A tryptophan near the end of the target's chain is the most distinctive residue of this site, offering a broad ring where a helix gives way to a loop. The target is a bacterial Sel1 repeat family protein, and its partner is a 78-residue minibinder. Nothing here is measured in a lab: every structure and every effect is a computed prediction.

Target: MVSQNTNRSISRAQYNLGAMYYNGQGVPQNFIKTHMWYKLAAAQGYKSAVKSRDLVAAKMAPQQMAEAQRLASEWKPNKR

Starting binder: MKKKEKEELKEEIKEAYKIFKQMIRELKLVGRALGYSESDLRNYAKEIFNEFKRNNKGLSKLSIDNLEEIFEEVMKED

In silico complex, binder last:
């Protein structure tokens, strides 16, 4: 109950988005988008996302990894 | 506008709206926390919508205008 307004809620949302791409739920399976969202969730403290990010990274080529990292940086705060 | 066209989309749209709304709710939480404007969130939602249409070929009748309605509904939730 208390956690709905916290970084836990945000990081859970990021994890949920990643899982949808990982499983192809609604959207096509996309490991690049999966990794991007799990990386963002892990940065927000969602510990399950650290393991999930690394698991999906093992399935990705280096170019896919670079693209996932680039996409994650586009979700930075401080949009002007 | 005939009910027939809405009824043909009815079954597919109900499931699509449910899933898509869930994705947009998650996107709203993340985007607001990261300082994204509504315009930025709308642009990303369009990307998700296009991916959604590709994965759900029976929903090729969904339009960008329907995406805007769904997006506005979710953004009004608090």
């Amino acid at each position: 109950m208390v956690s709905q307004n916290t970084n836990r809620s945000i990081s859970r949302a990021q994890y949920n988005l990643g899982a949808m791409y990982y499983n192809g739920q609604g959207v096509p399976q996309n490991f690049i988008k999966t990794h991007m969202w799990y990386k963002l969730a892990a940065a927000q403290g969602y510990k399950s996302a650290v393991k999930s990010r690394d698991l999906v990274a093992a399935k990705m080529a280096p170019q896919q990894m670079a693209e996932a990292q680039r996409l994650a940086s586009e979700w930075k705060p401080n949009k002007r | 506008m005939k009910k027939k066209e809405k009824e043909e989309l009815k079954e597919e749209i109900k499931e699509a709206y449910k899933i898509f709304k869930q994705m947009i709710r998650e996107l709203k939480l993340v985007g607001r926390a990261l300082g994204y404007s509504e315009s930025d969130l709308r642009n990303y939602a369009k990307e998700i919508f296009n991916e959604f249409k590709r994965n759900n070929k029976g929903l090729s009748k969904l339009s960008i205008d329907n995406l805007e309605e769904i997006f506005e509904e979710v953004m009004k939730e608090d």

The binder's first helix lies against the target's Ala13, Leu17, Met20 and that tryptophan, Trp75. Its second helix meets the target's Tyr21 and the loop from Gly24 to Pro28. Each variant edits the running best, initially the starting binder.

## Positions 23, 34 and 36

Gain, loss or no change from M23I+L34F+Y36H? A large predicted loss. Before the edits, Met23 and Leu34 in the binder's first helix rest on the target's Met20 and Trp75 respectively, while Tyr36 in the following loop hydrogen-bonds to the target's backbone. Afterward the model cannot place the binder reliably, and no single edit can be blamed.

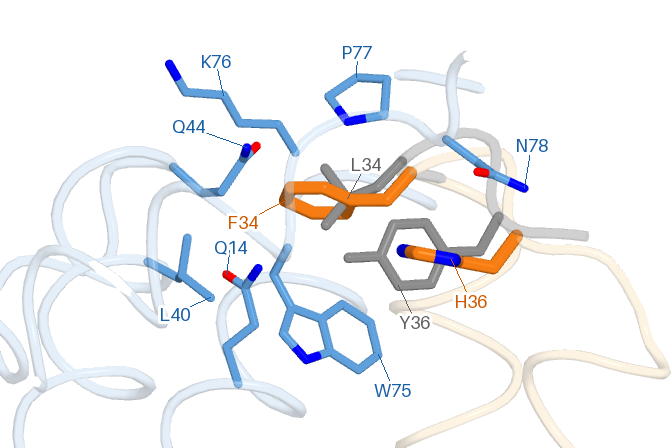
L34F and Y36H near the target's Trp75 and Pro77, with old side chains gray, new ones orange and target residues blue. These views use one predicted model apiece and draw its polar contacts as dashes; the discussion ignores those that don't recur across predictions.

## Positions 23, 44 and 55

Consider M23N+Y44K+N55K. Does it raise, lower or preserve predicted binding? It raises it greatly, and this becomes the running best. The binder's Asn23 gives up much of methionine's packing but hydrogen-bonds to the backbone of the target's Gln25. In the second helix, Lys44 keeps tyrosine's contact with the target's Trp75 and adds a bond to the Glu74 backbone, while Lys55 reaches the Gly24 backbone. Lysine's charged tip suits backbone oxygens, though this variant alone cannot divide the credit.

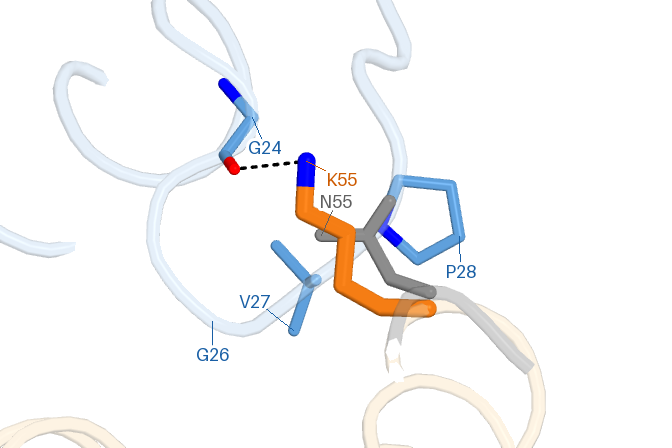
N55K beside the target's Gly24, Gly26, Val27 and Pro28.

## Position 44

True or false: K44N would favor binding. False; predicted binding falls sharply. Asparagine still touches the target's Trp75 but loses the bond to the Glu74 backbone. It is shorter and uncharged, so reach or charge may matter here.

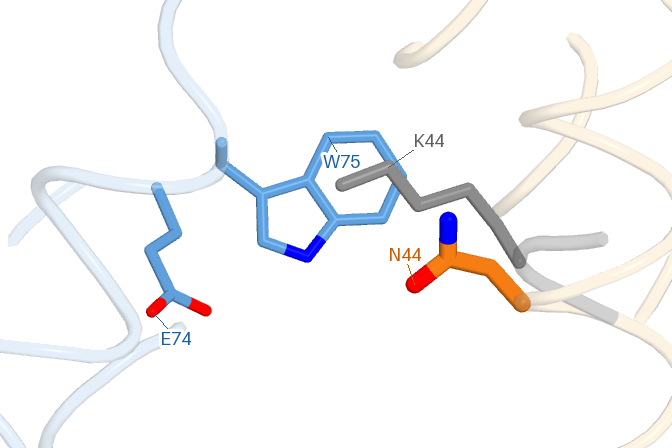
K44N beside the target's Glu74 and Trp75.

## Position 52

Does F52H compromise binding? Yes, the model says it does. Phe52, in the binder's second helix, lies on the target's Gly26. Histidine keeps that contact and adds a backbone hydrogen bond, while the binder's Lys44 loses its own. Glycine leaves a flat surface exposed, which a larger, nonpolar ring probably covers better.

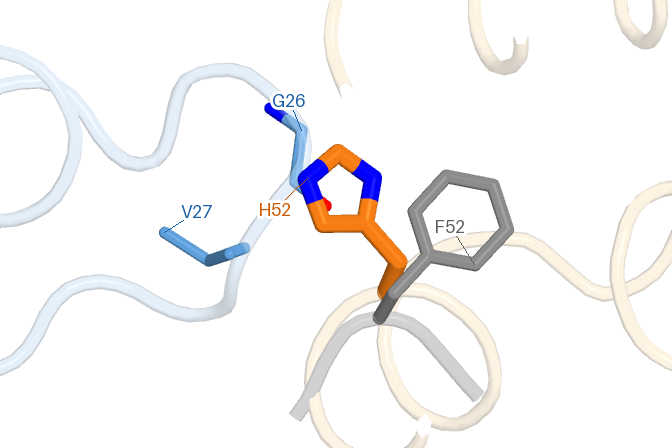
F52H beside the target's Gly26 and Val27.

## Position 55

Gain, loss or no change from K55N? A large computed loss. Restoring asparagine trades the bond to the target's Gly24 for backbone bonds to Gly26 and Val27. The binder's Asn56 also regains a bond, and Lys44 loses one. This reversal isolates Lys55 as valuable, perhaps for its reach and charge.

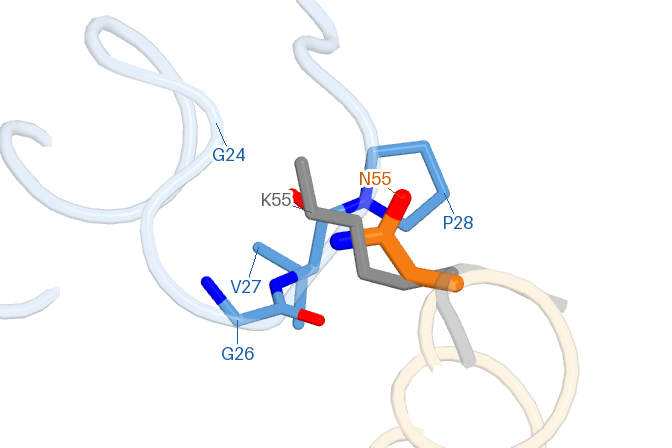
K55N against the target's loop from Gly24 to Pro28.

## Position 47

Consider E47R. Is binding expected to rise, fall or hold? It falls steeply. Glu47, in the binder's second helix, forms a salt bridge with the target's Lys33. Arginine would put positive against positive, a likely reason the variant has no dependable docked position.

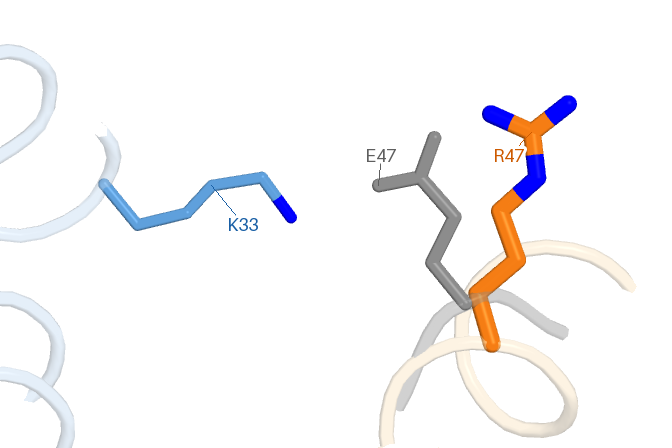
E47R near the target's Lys33, with the variant laid onto the earlier design's pose.

## Position 52 again

True or false: F52L would favor binding. False; the prediction is far worse, with no trustworthy arrangement of the complex. Leucine is nonpolar like phenylalanine, but branched. Since histidine costs less, a flat ring seems to matter over the target's Gly26.

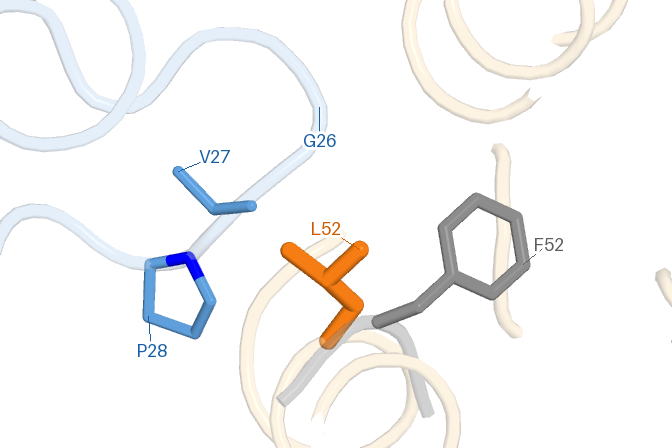
F52L beside the target's Gly26, Val27 and Pro28.

## Positions 44, 51 and 52

Does K44L+E51K+F52D compromise predicted binding? Yes, severely, and the binder's placement becomes uncertain. These second-helix edits remove the lysine by the target's Trp75, reverse a charge that pairs with its Lys33, and replace the ring over its Gly26 with an acid. Any of them could contribute.

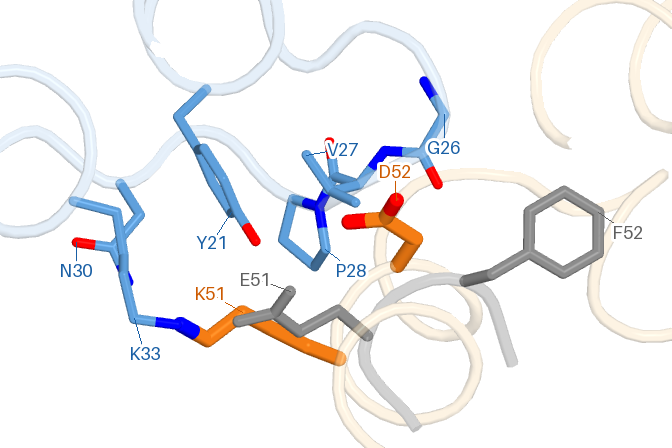
E51K and F52D near the target's Tyr21, Gly26 and Lys33, with the variant laid onto the earlier design's pose.

## Positions 26, 30 and 34

Gain, loss or no change from E26D+V30G+L34M? A modelled loss. Along the binder's first helix, Asp26 drops glutamate's hydrogen bond to the target's Asn16, and Met34 leaves the target's Trp75 and Pro77 for Leu40. Gly30 makes a backbone bond to the target's Gln14 but abandons valine's packing on Ala13, Trp37 and Trp75. Glycine may also loosen the helix, though the effects cannot be separated.

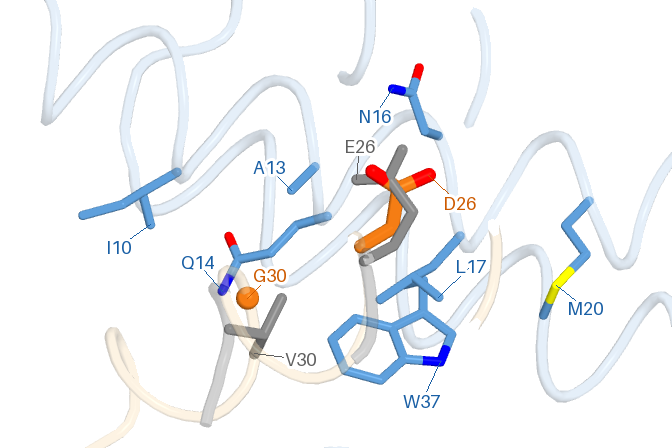
V30G and E26D facing the target's Ala13, Gln14, Asn16 and Trp37.

## Position 34

Consider L34Y. Does it raise, lower or preserve predicted binding? It raises it, giving a new running best. Tyrosine keeps leucine's contacts with the target's Trp75 and Pro77, adds Lys76, and hydrogen-bonds to Gln14. A ring with a polar tip plausibly suits this spot by bridging the target's first helix and its tail. The binder's Lys44 loses its backbone bond, so that bond appears dispensable.

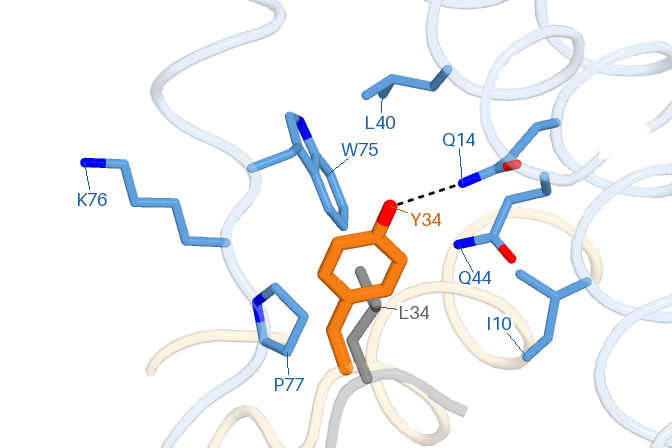
L34Y among the target's Gln14, Trp75, Lys76 and Pro77.

## Positions 26, 36 and 44

True or false: E26D+Y36L+K44R would favor binding. False; predicted binding is about the same, and the running best stays. Asp26 again loses the target's Asn16, and Leu36 cannot make tyrosine's bonds to the target's Glu74 and Lys76 backbone. Both Leu36 and Arg44 still lean on the target's Trp75. That packing may matter more than the lost bonds, unless the edits offset one another.

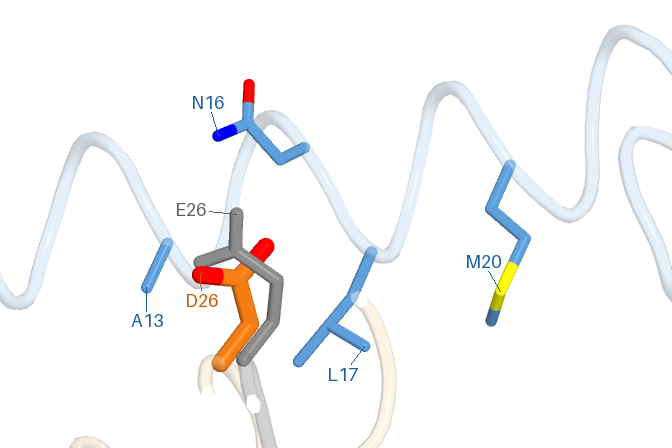
E26D near the target's Ala13, Asn16 and Leu17.

## Position 51

Does E51L compromise binding? Yes, in the prediction it does. The binder's Glu51 hydrogen-bonds to the target's Tyr21 and forms a salt bridge with Lys33. Leucine keeps contact with the target's Val27 and adds Pro28, but this apparently cannot replace those polar partnerships.

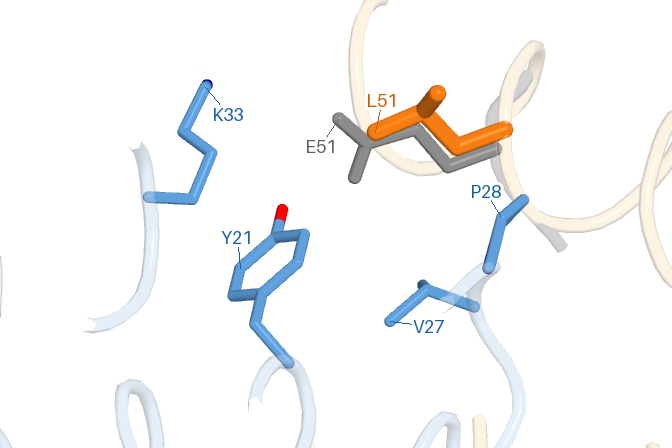
E51L among the target's Tyr21, Val27, Pro28 and Lys33.

## Position 30

Gain, loss or no change from V30M? A large predicted loss. Methionine still meets the target's Gln14, Trp37 and Trp75 but loses Ala13, and the binder's Asn23 loses its backbone bond. The longer chain may fit poorly in a space that compact valine fills.

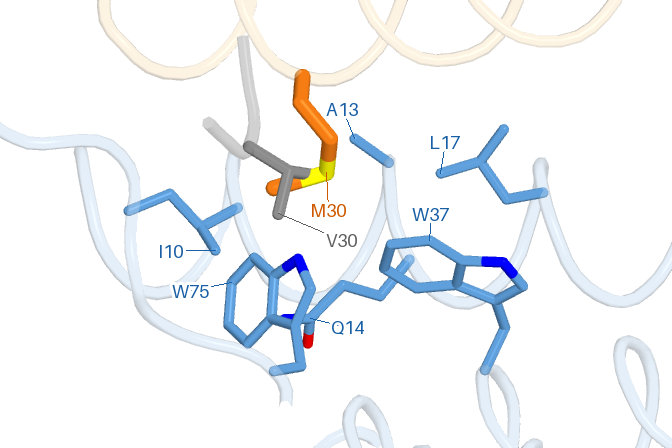
V30M among the target's Ala13, Gln14, Trp37 and Trp75.

## Positions 16, 26 and 40

Consider A16L+E26N+D40E. Is binding expected to rise, fall or hold? It rises, and these edits are carried forward. In the binder's first helix, Leu16 just grazes the target's Gly26, and Asn26 stays on the target's Ala13 and Leu17 while losing Asn16. Glu40, in the second helix, makes no lasting contact, like the aspartate before it.

These contacts do not explain the gain. A subtle resettling might, since the binder's Phe52 now also reaches the target's Met20 and Val27, and Asn23 exchanges its Gln25 bond for packing on Leu17.

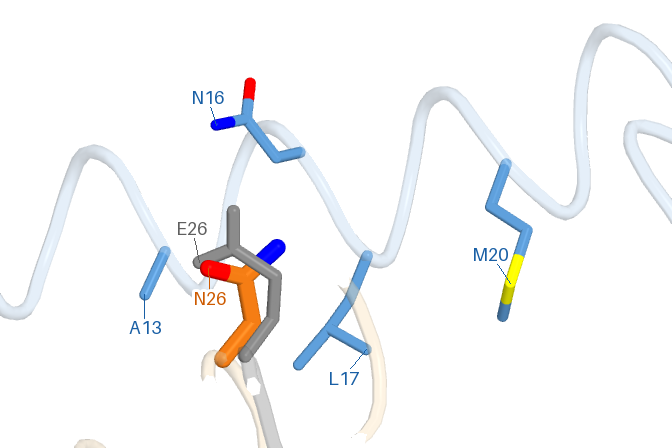
E26N near the target's Ala13, Asn16 and Leu17.

## Positions 23, 29 and 34

True or false: N23L+L29T+Y34T would favor binding. False; computed binding drops heavily. In the binder's first helix, Leu23 exchanges the target's Leu17 for Val27, and Thr29 adds the target's Ile10 and Ala13 to its Ser9 contact. Thr34 loses the target's Gln14 and Trp75. The missing tyrosine is a reasonable suspect, given its earlier benefit, but it is not isolated here.

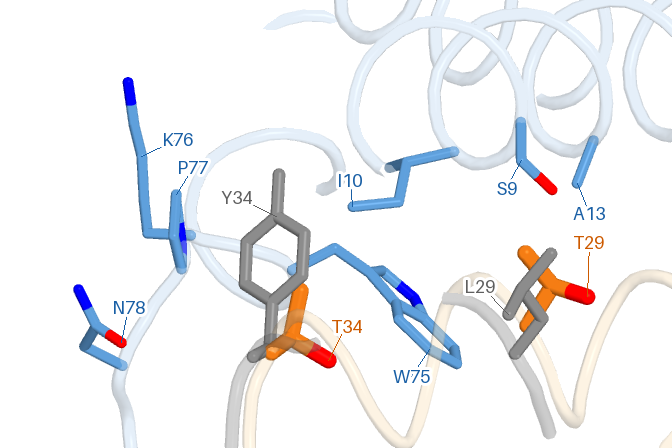
Y34T and L29T near the target's Ser9, Ile10, Trp75 and Pro77.

## Position 35

Does G35A compromise binding? No, it is predicted to roughly match the running best, which stays. In the binder's connecting loop, glycine and alanine alike only brush the target's Asn78, so an added methyl group probably has little to affect.

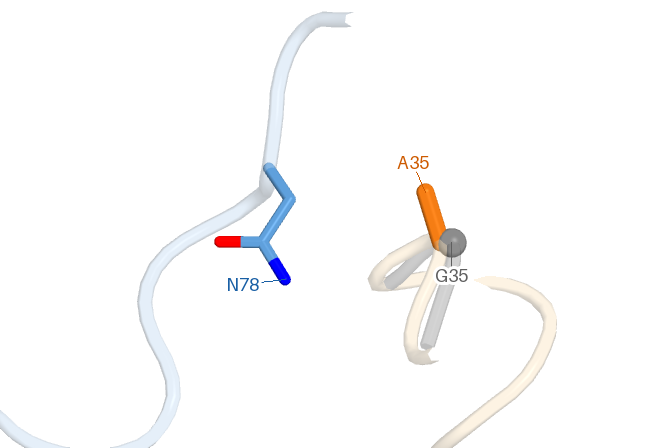
G35A beside the target's Asn78.

## What this target wants

The best design carries A16L+M23N+E26N+L34Y+D40E+Y44K+N55K. It has a confidently modelled interface and is predicted to bind far better than the start.

Final binder: MKKKEKEELKEEIKELYKIFKQNIRNLKLVGRAYGYSESELRNKAKEIFNEFKRKNKGLSKLSIDNLEEIFEEVMKED

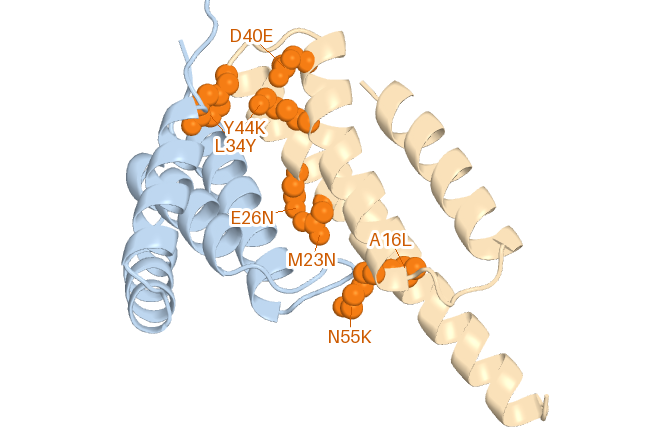
The whole final complex, with the target pale blue, the binder pale orange and side chains that differ from the start as orange spheres.

Around the target's Trp75, the predictions favor compact valine at binder position 30, a tyrosine at 34 that also reaches the target's Gln14, and a long, positive side chain at 44. Across the target's Gly24 to Pro28 loop, they favor a flat, nonpolar ring at 52 and lysine at 55. Facing the target's Lys33, they favor glutamate at 47 and at 51, the latter also bonding to Tyr21.

Binder positions 26 and 35 look more forgiving, and the asparagines at 23 and 26 are supported only in combination with other edits. The predictions argue against methionine at 30, asparagine at 44 or 55, a positive charge at 47, leucine at 51, and histidine or leucine at 52.